Design review of a minibinder against a Mycobacteroides abscessus regulatory protein

The target was a regulatory protein from Mycobacteroides abscessus, possibly a single domain of it.

Target sequence: MPSIAVAMLENALAQWRGAPLTAMSESVRAQGFLRELNSHKELAQEVLLDCYLALQRYQKAAVVAHQFTLEMPYNEKIWESHIVALRMLGRHAEAAHIFRQVQKLLYDELRVAPSKSLRSALTDTRWATA

Starting binder sequence: DPEEAFRRALRRLKAIRPRLKRLFEEHSGDEDDDETEEEEEALDEVFEAMLKHIDSQLKDAEEEYEEQEEEDEQ

Folding the sequences together gives this model.
Amino acid sequence: MPSIAVAMLENALAQWRGAPLTAMSESVRAQGFLRELNSHKELAQEVLLDCYLALQRYQKAAVVAHQFTLEMPYNEKIWESHIVALRMLGRHAEAAHIFRQVQKLLYDELRVAPSKSLRSALTDTRWATA
Amino acid sequence: DPEEAFRRALRRLKAIRPRLKRLFEEHSGDEDDDETEEEEEALDEVFEAMLKHIDSQLKDAEEEYEEQEEEDEQ
Repeated sequence: MPSIAVAMLENALAQWRGAPLTAMSESVRAQGFLRELNSHKELAQEVLLDCYLALQRYQKAAVVAHQFTLEMPYNEKIWESHIVALRMLGRHAEAAHIFRQVQKLLYDELRVAPSKSLRSALTDTRWATA
Repeated sequence: DPEEAFRRALRRLKAIRPRLKRLFEEHSGDEDDDETEEEEEALDEVFEAMLKHIDSQLKDAEEEYEEQEEEDEQ
């Protein structure tokens, strides 16, 4: 059914801006390829935030990281960057709130606790990834 | 050193583009693939959208760096 496969890939393309693209193709090979592409997209977003943090552009990092968490809610590195940016801005109560938000999300949806690195973002003044 | 940290992060971001090209070439060259012409065209569109996304992120990072330099010179 080529028209179904095309429709699934077109929907995946429309979702590219923030969601995994793998769910909509019947082809196992296409699904694998799309999964690899999405993994590289997520890596690029993580590294972009590292660029902002390295430039000490914490307000920009916080705004962009917030947007990325809406697109990739299970990517802990993005949440970590958001929390670090907020702490470097002196917005400690807000950083604590964001940590509780992702902690609840990960537990409710995936039944996992935050990684050690993410937990350290609240207390570690070394803003770069630990 | 913040500038060195930024340059390192920027190099990592730039390195993603050629990795994506290799991934796509490996997928496109696989003769065992059961993909139709329509599926292959759609995957090409997804790949091009990904490249455009990465290029946009590179532009954002470079623009932020240029803005910081202008602020430092004032």

All structures and binding effects described here were predicted by computation, and none was measured.

The first variant made I16→V in the binder's first helix. The starting design, then the current lead, had no reliably modelled position on the target, so I16 had no known partners. The replacement was predicted to compromise binding and was dropped. Valine is one carbon smaller, but with this complex also unresolved, no contact explained the loss.

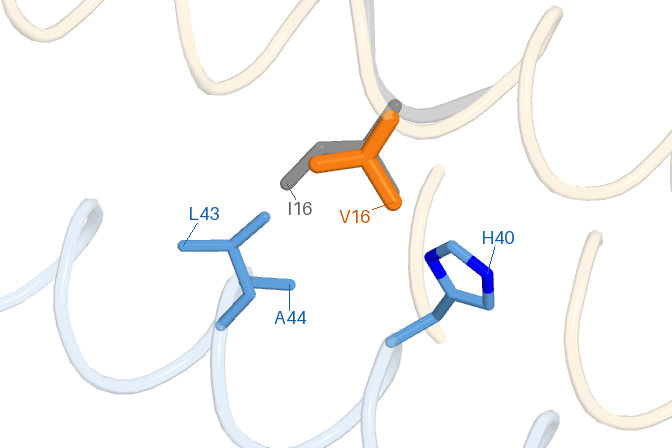
Binder I16→V near target H40, L43 and A44, with the old side chain gray, the new one orange and target residues blue. Only one of the repeated predictions is pictured each time, with dashes for its possible hydrogen bonds; a bond that most other predictions lack is treated as absent in the text.

D1→S removed an acidic side chain, with no assignable contacts, from the binder's N-terminus. It was predicted to be about neutral for affinity and was not kept. S1 made no lasting contact with the target, which suggested that this end mattered little.

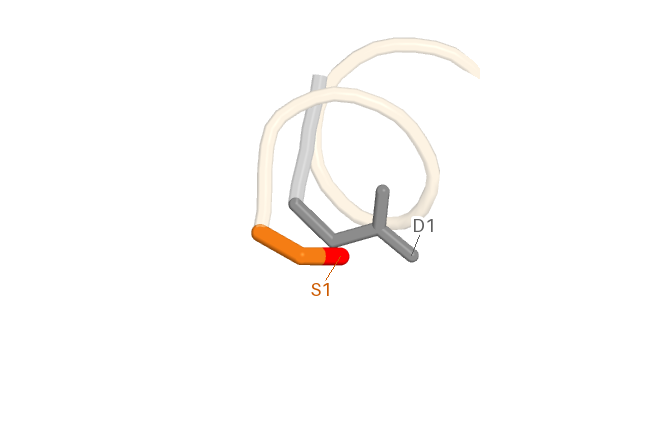
Binder D1→S, with no target residue close enough to draw.

F6→V exchanged an aromatic ring in the first helix, its partners likewise unknown, for a small branched group. The binder was expected to bind worse, and the variant was set aside. Its placement remained uncertain, leaving the cause open.

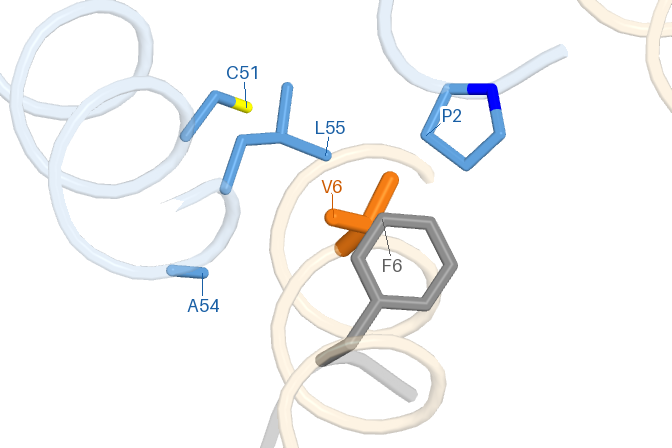
Binder F6→V near target P2, C51, A54 and L55.

The next variant combined a larger ring, F6→W, with a shorter acid in the loop between the helices, E35→D. Neither original residue had defined contacts. Under this pair the predicted interface became weaker, and both were dropped. No dependable complex emerged, and neither replacement could be blamed alone.

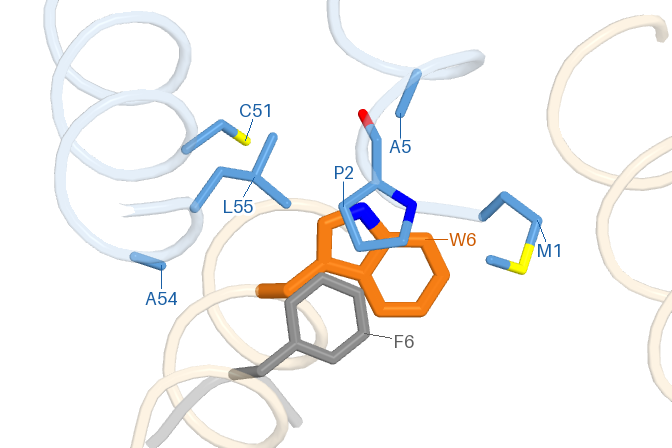
Binder F6→W near target M1, P2, A5, C51, A54 and L55.

F6→I was paired with E45→D in the second helix, again at positions without established partners. The computed affinity trailed that of the current lead, which stayed in place. The binder still had no settled orientation, so contacts offered no explanation.

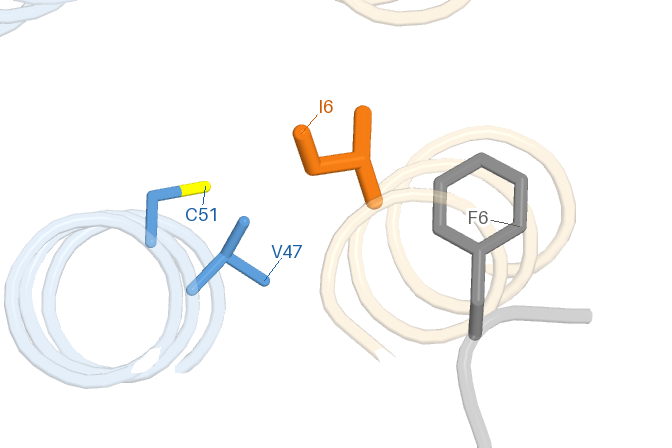
Binder F6→I near target V47 and C51, with the old binder superposed.

H53→E put an acid in the second helix in place of a histidine whose contacts were unknown. Binding was predicted to improve, and this variant became the current lead. The binder now had a definable position, although E53 only grazed target W16. That contact hardly explained the gain; the new negative charge may have suited the nearby target K41.

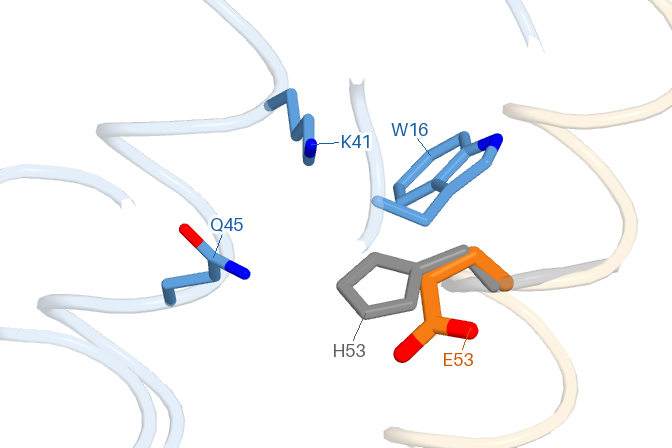
Binder H53→E near target W16, K41 and Q45.

H27→T and E35→M were tried together. H27, in the first helix, lay against target R29 and F33 and made a backbone hydrogen bond to R29, while E35 formed a salt bridge with R29 and touched A30. The pair reduced predicted affinity and was rejected. T27 kept the hydrogen bond and F33 but no longer rested on R29, and M35 touched R29 and A30 without any charge pairing. Target L37 also traded binder L23 for V46. The lost salt bridge was a plausible cost, though the replacements were not separated.

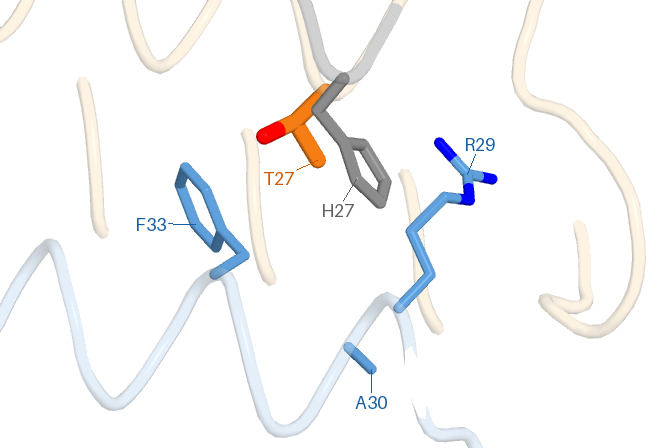
Binder H27→T near target R29, A30 and F33.

M50→I altered a second-helix residue that rested against target W16, L37 and K41. The binder was predicted to bind far better, and I50 joined E53 in the current lead. Isoleucine kept L37 and K41 and gave up W16, while binder F47 gained contact with target L37 and binder I54 with target A44. The shorter, less flexible side chain probably let the helix seat more closely along this hydrophobic stretch.

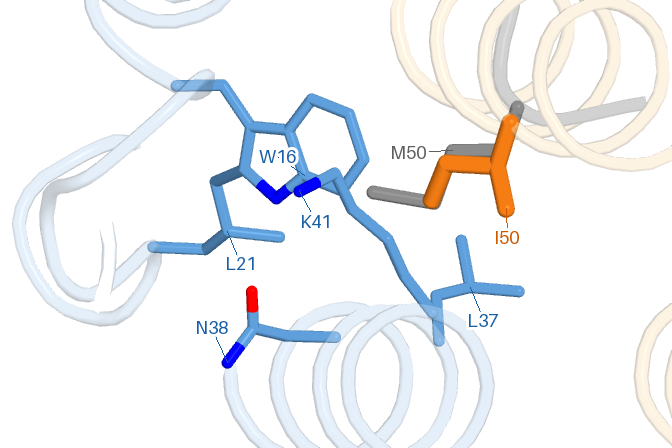
Binder M50→I near target W16, L21, L37, N38 and K41.

L13→I moved the branch point of a first-helix side chain that nestled against target A44 and V47. The predicted interface became far weaker, and leucine was retained. The variant could no longer be placed reliably. Since the two residues are isomers, shape was the likely issue: branching next to the backbone may have spoiled a close fit.

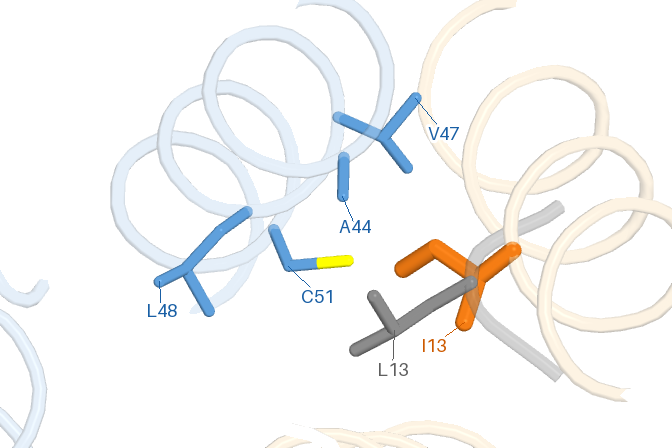
Binder L13→I near target A44, V47, L48 and C51.

A9→Y introduced a large ring where a first-helix methyl group had touched target D50 and C51. Its computed affinity fell short of the current lead's, and it was dropped. The binder adopted a different pose, with Y9 against target L9, H40, L43 and A44. The original site probably had no room for tyrosine.

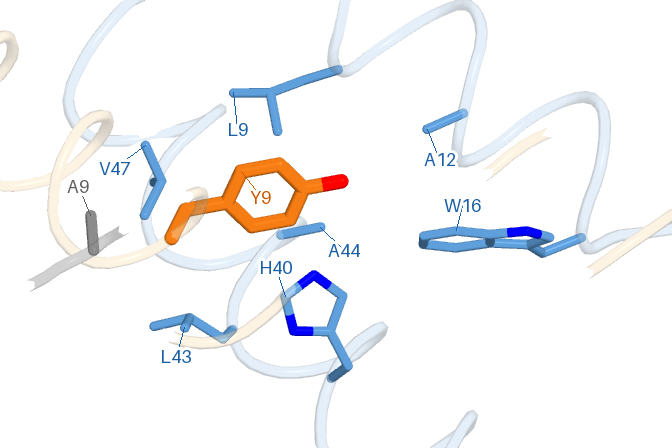
Binder A9→Y near target L9, H40, L43 and A44, with the old binder superposed.

A42→L and A61→W enlarged two alanines in the second helix. A42 had no persistent target contact, whereas A61 sat against target C51. Binding was predicted to be severely compromised, so neither was kept. No trustworthy pose remained. Crowding at C51 by tryptophan seemed plausible, but a contribution from L42 could not be excluded.

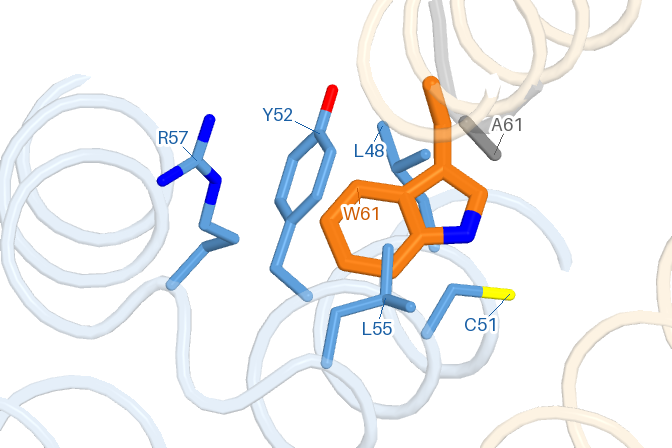
Binder A61→W near target L48, C51, Y52, L55 and R57, superposed on the earlier pose.

I50→W and E53→F placed two aromatics on the second helix. I50 had contacted target L37 and K41. In the current lead, E53 formed a salt bridge with target K41 and a hydrogen bond with Q45, though it also lay near the like charge of target E71. The pair sharply reduced predicted affinity and was discarded. The complex lost its defined arrangement, perhaps through excess bulk, the loss of those polar bonds, or both.

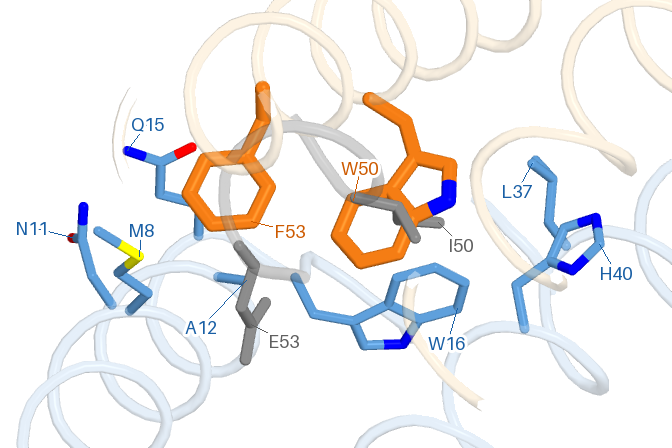
Binder I50→W and E53→F, with target residues including Q15, W16, L37 and H40.

E71→D shortened the acid near the binder's C-terminus that formed a salt bridge with target R57. The binder was expected to bind worse, and glutamate stayed. D71 only brushed R57. The charge was unchanged, so the missing methylene probably left it too far away to pair well.

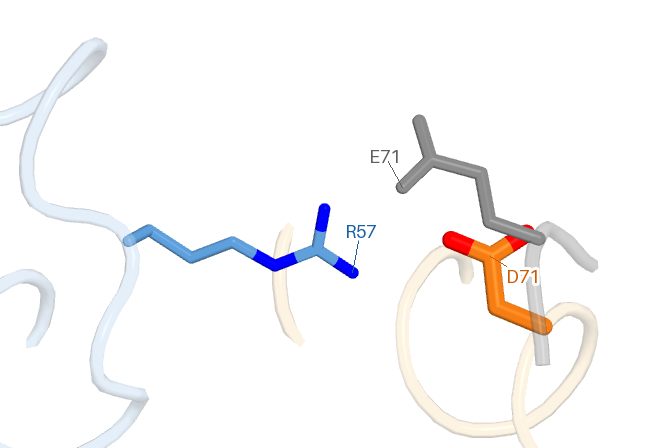
Binder E71→D near target R57.

F6→M was combined with D60→E in the second helix. F6 now lay against target C51 and L55, while D60 made only marginal contact with Y52. Under these replacements the modelled interface became much weaker, and both were rejected. The binder's position became uncertain. Losing the ring was the likelier cause, given its firmer contacts, but this variant did not isolate it.

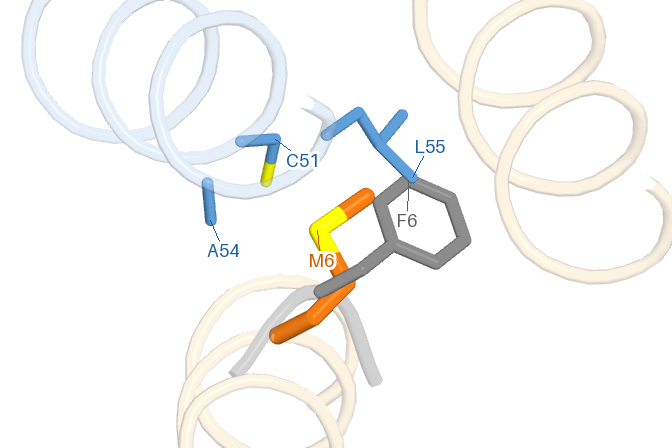
Binder F6→M near target C51, A54 and L55.

E35→Q removed the charge from the loop residue while preserving its size. In the current lead, E35 touched target A30 and hydrogen-bonded to its backbone. The predicted affinity lagged far behind, and the variant was dropped. No credible pose survived. A carboxylate may have been needed to accept that hydrogen bond strongly and to complement the neighbouring target R29.

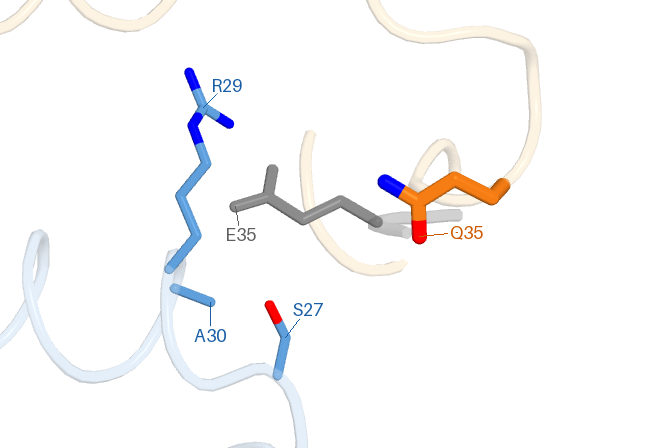
Binder E35→Q near target S27, R29 and A30, superposed on the earlier pose.

E35→A cut the same side chain, which had bonded to target A30, back to a methyl group. Binding was predicted to suffer heavily, and E35 was retained. Again the binder could not be placed. Together with the glutamine result, this suggested that the acidic group mattered more than the residue's bulk.

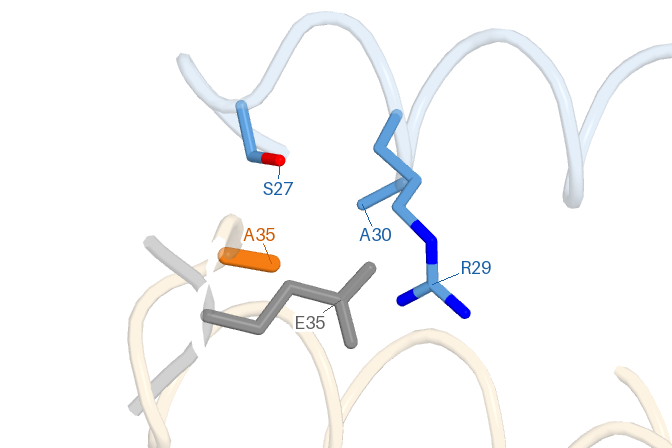
Binder E35→A near target S27, R29 and A30, superposed on the earlier pose.

S56→D and Q57→M changed adjacent residues in the second helix. S56 had no regular partner, and Q57 leaned on target L48. The pair enhanced predicted affinity, and both entered the current lead. D56 also stayed clear of the target, while M57 kept L48 and added A44 and Q45. Wider nonpolar coverage by methionine was a reasonable explanation, although neither replacement was tested alone.

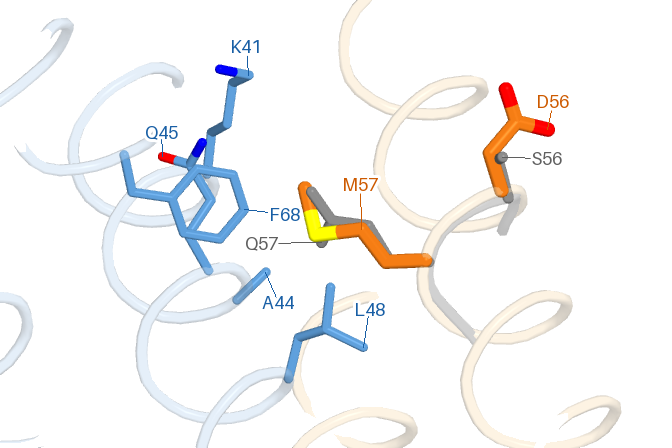
Binder Q57→M and S56→D near target K41, A44, Q45, L48 and F68.

V46→A trimmed a second-helix residue that touched target L34. The binder was predicted to bind about equally well, and the current lead stood. A46 made only faint contact with L34 and L37, and binder H27 lost a hydrogen bond to target R29. The valine's packing apparently contributed little.

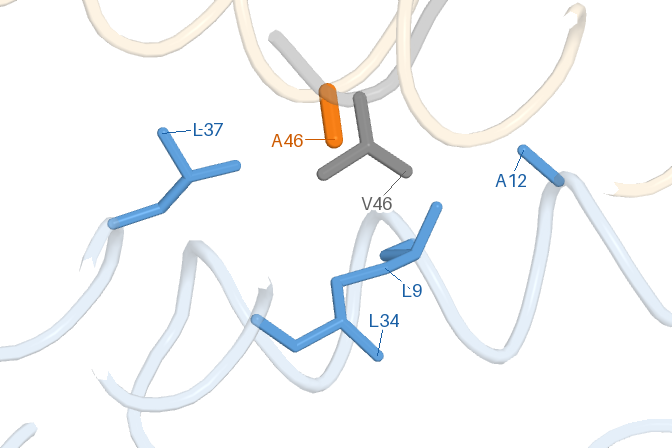
Binder V46→A near target L9, A12, L34 and L37.

F6→V was revisited in the current lead, where the ring covered target C51 and L55. The predicted interface became weaker, and phenylalanine stayed. V6 touched A54 and L55 but not C51. Binder A9 also lost contact with target D50, and hydrogen bonds from binder H27 to target R29 and from binder Q68 to the target L55 backbone disappeared. Since every variant replacing F6, whether with something larger or smaller, fared worse, its particular size and flat shape probably suited this patch.

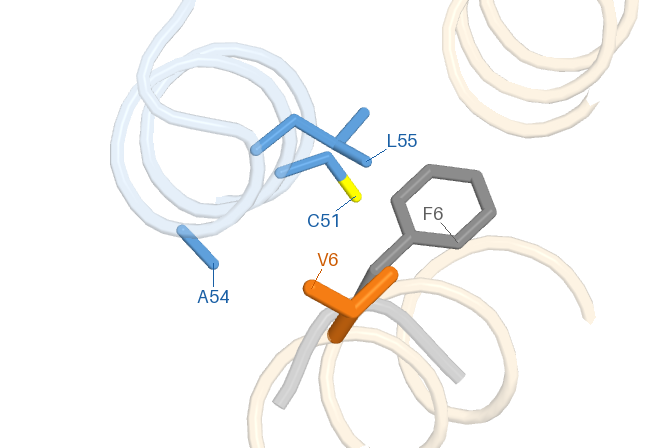
Binder F6→V near target C51, A54 and L55.

The best design overall carried M50→I, H53→E, S56→D and Q57→M. It was predicted to bind far better than the starting design, with a confidently modelled interface.

Final binder sequence: DPEEAFRRALRRLKAIRPRLKRLFEEHSGDEDDDETEEEEEALDEVFEAILKEIDDMLKDAEEEYEEQEEEDEQ

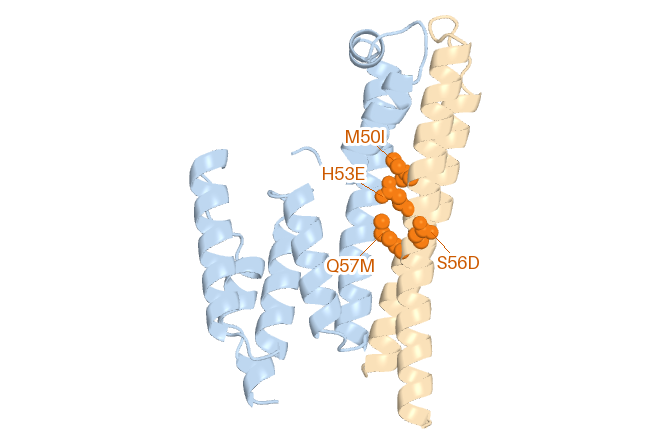
The whole final complex, with the target pale blue, the binder pale orange and side chains that differ from the start as orange spheres.

The predictions favored two helices presenting closely fitted nonpolar side chains to the target's helical surface from F33 to L55. On the binder's first helix, that meant phenylalanine at 6 against target C51 and L55, a small residue at 9, and leucine at 13 against A44 and V47. Binder I16, L20 and F24 continued the strip toward target F33. On the second helix, compact isoleucine was preferred at 50, where it shared target L37 with binder F47. Binder I54 and M57 covered target A44, with M57 also reaching L48, and A61 sat against C51.

Around this core, the predictions favored glutamates facing the target's basic residues: binder E35 with R29, E53 with K41, and E71 with R57. Binder E64 paired with target R57 and K60, and binder R12 with target D50, though neither was varied. Positions 1 and 46 tolerated the replacements tried. The changes to avoid, by these predictions, were replacing F6, shortening I16 or E71, switching to isoleucine at 13, neutralizing E35, and putting a large ring at 9. Large rings at 50, 53 and 61 were also suspect, although they were tested only in paired replacements.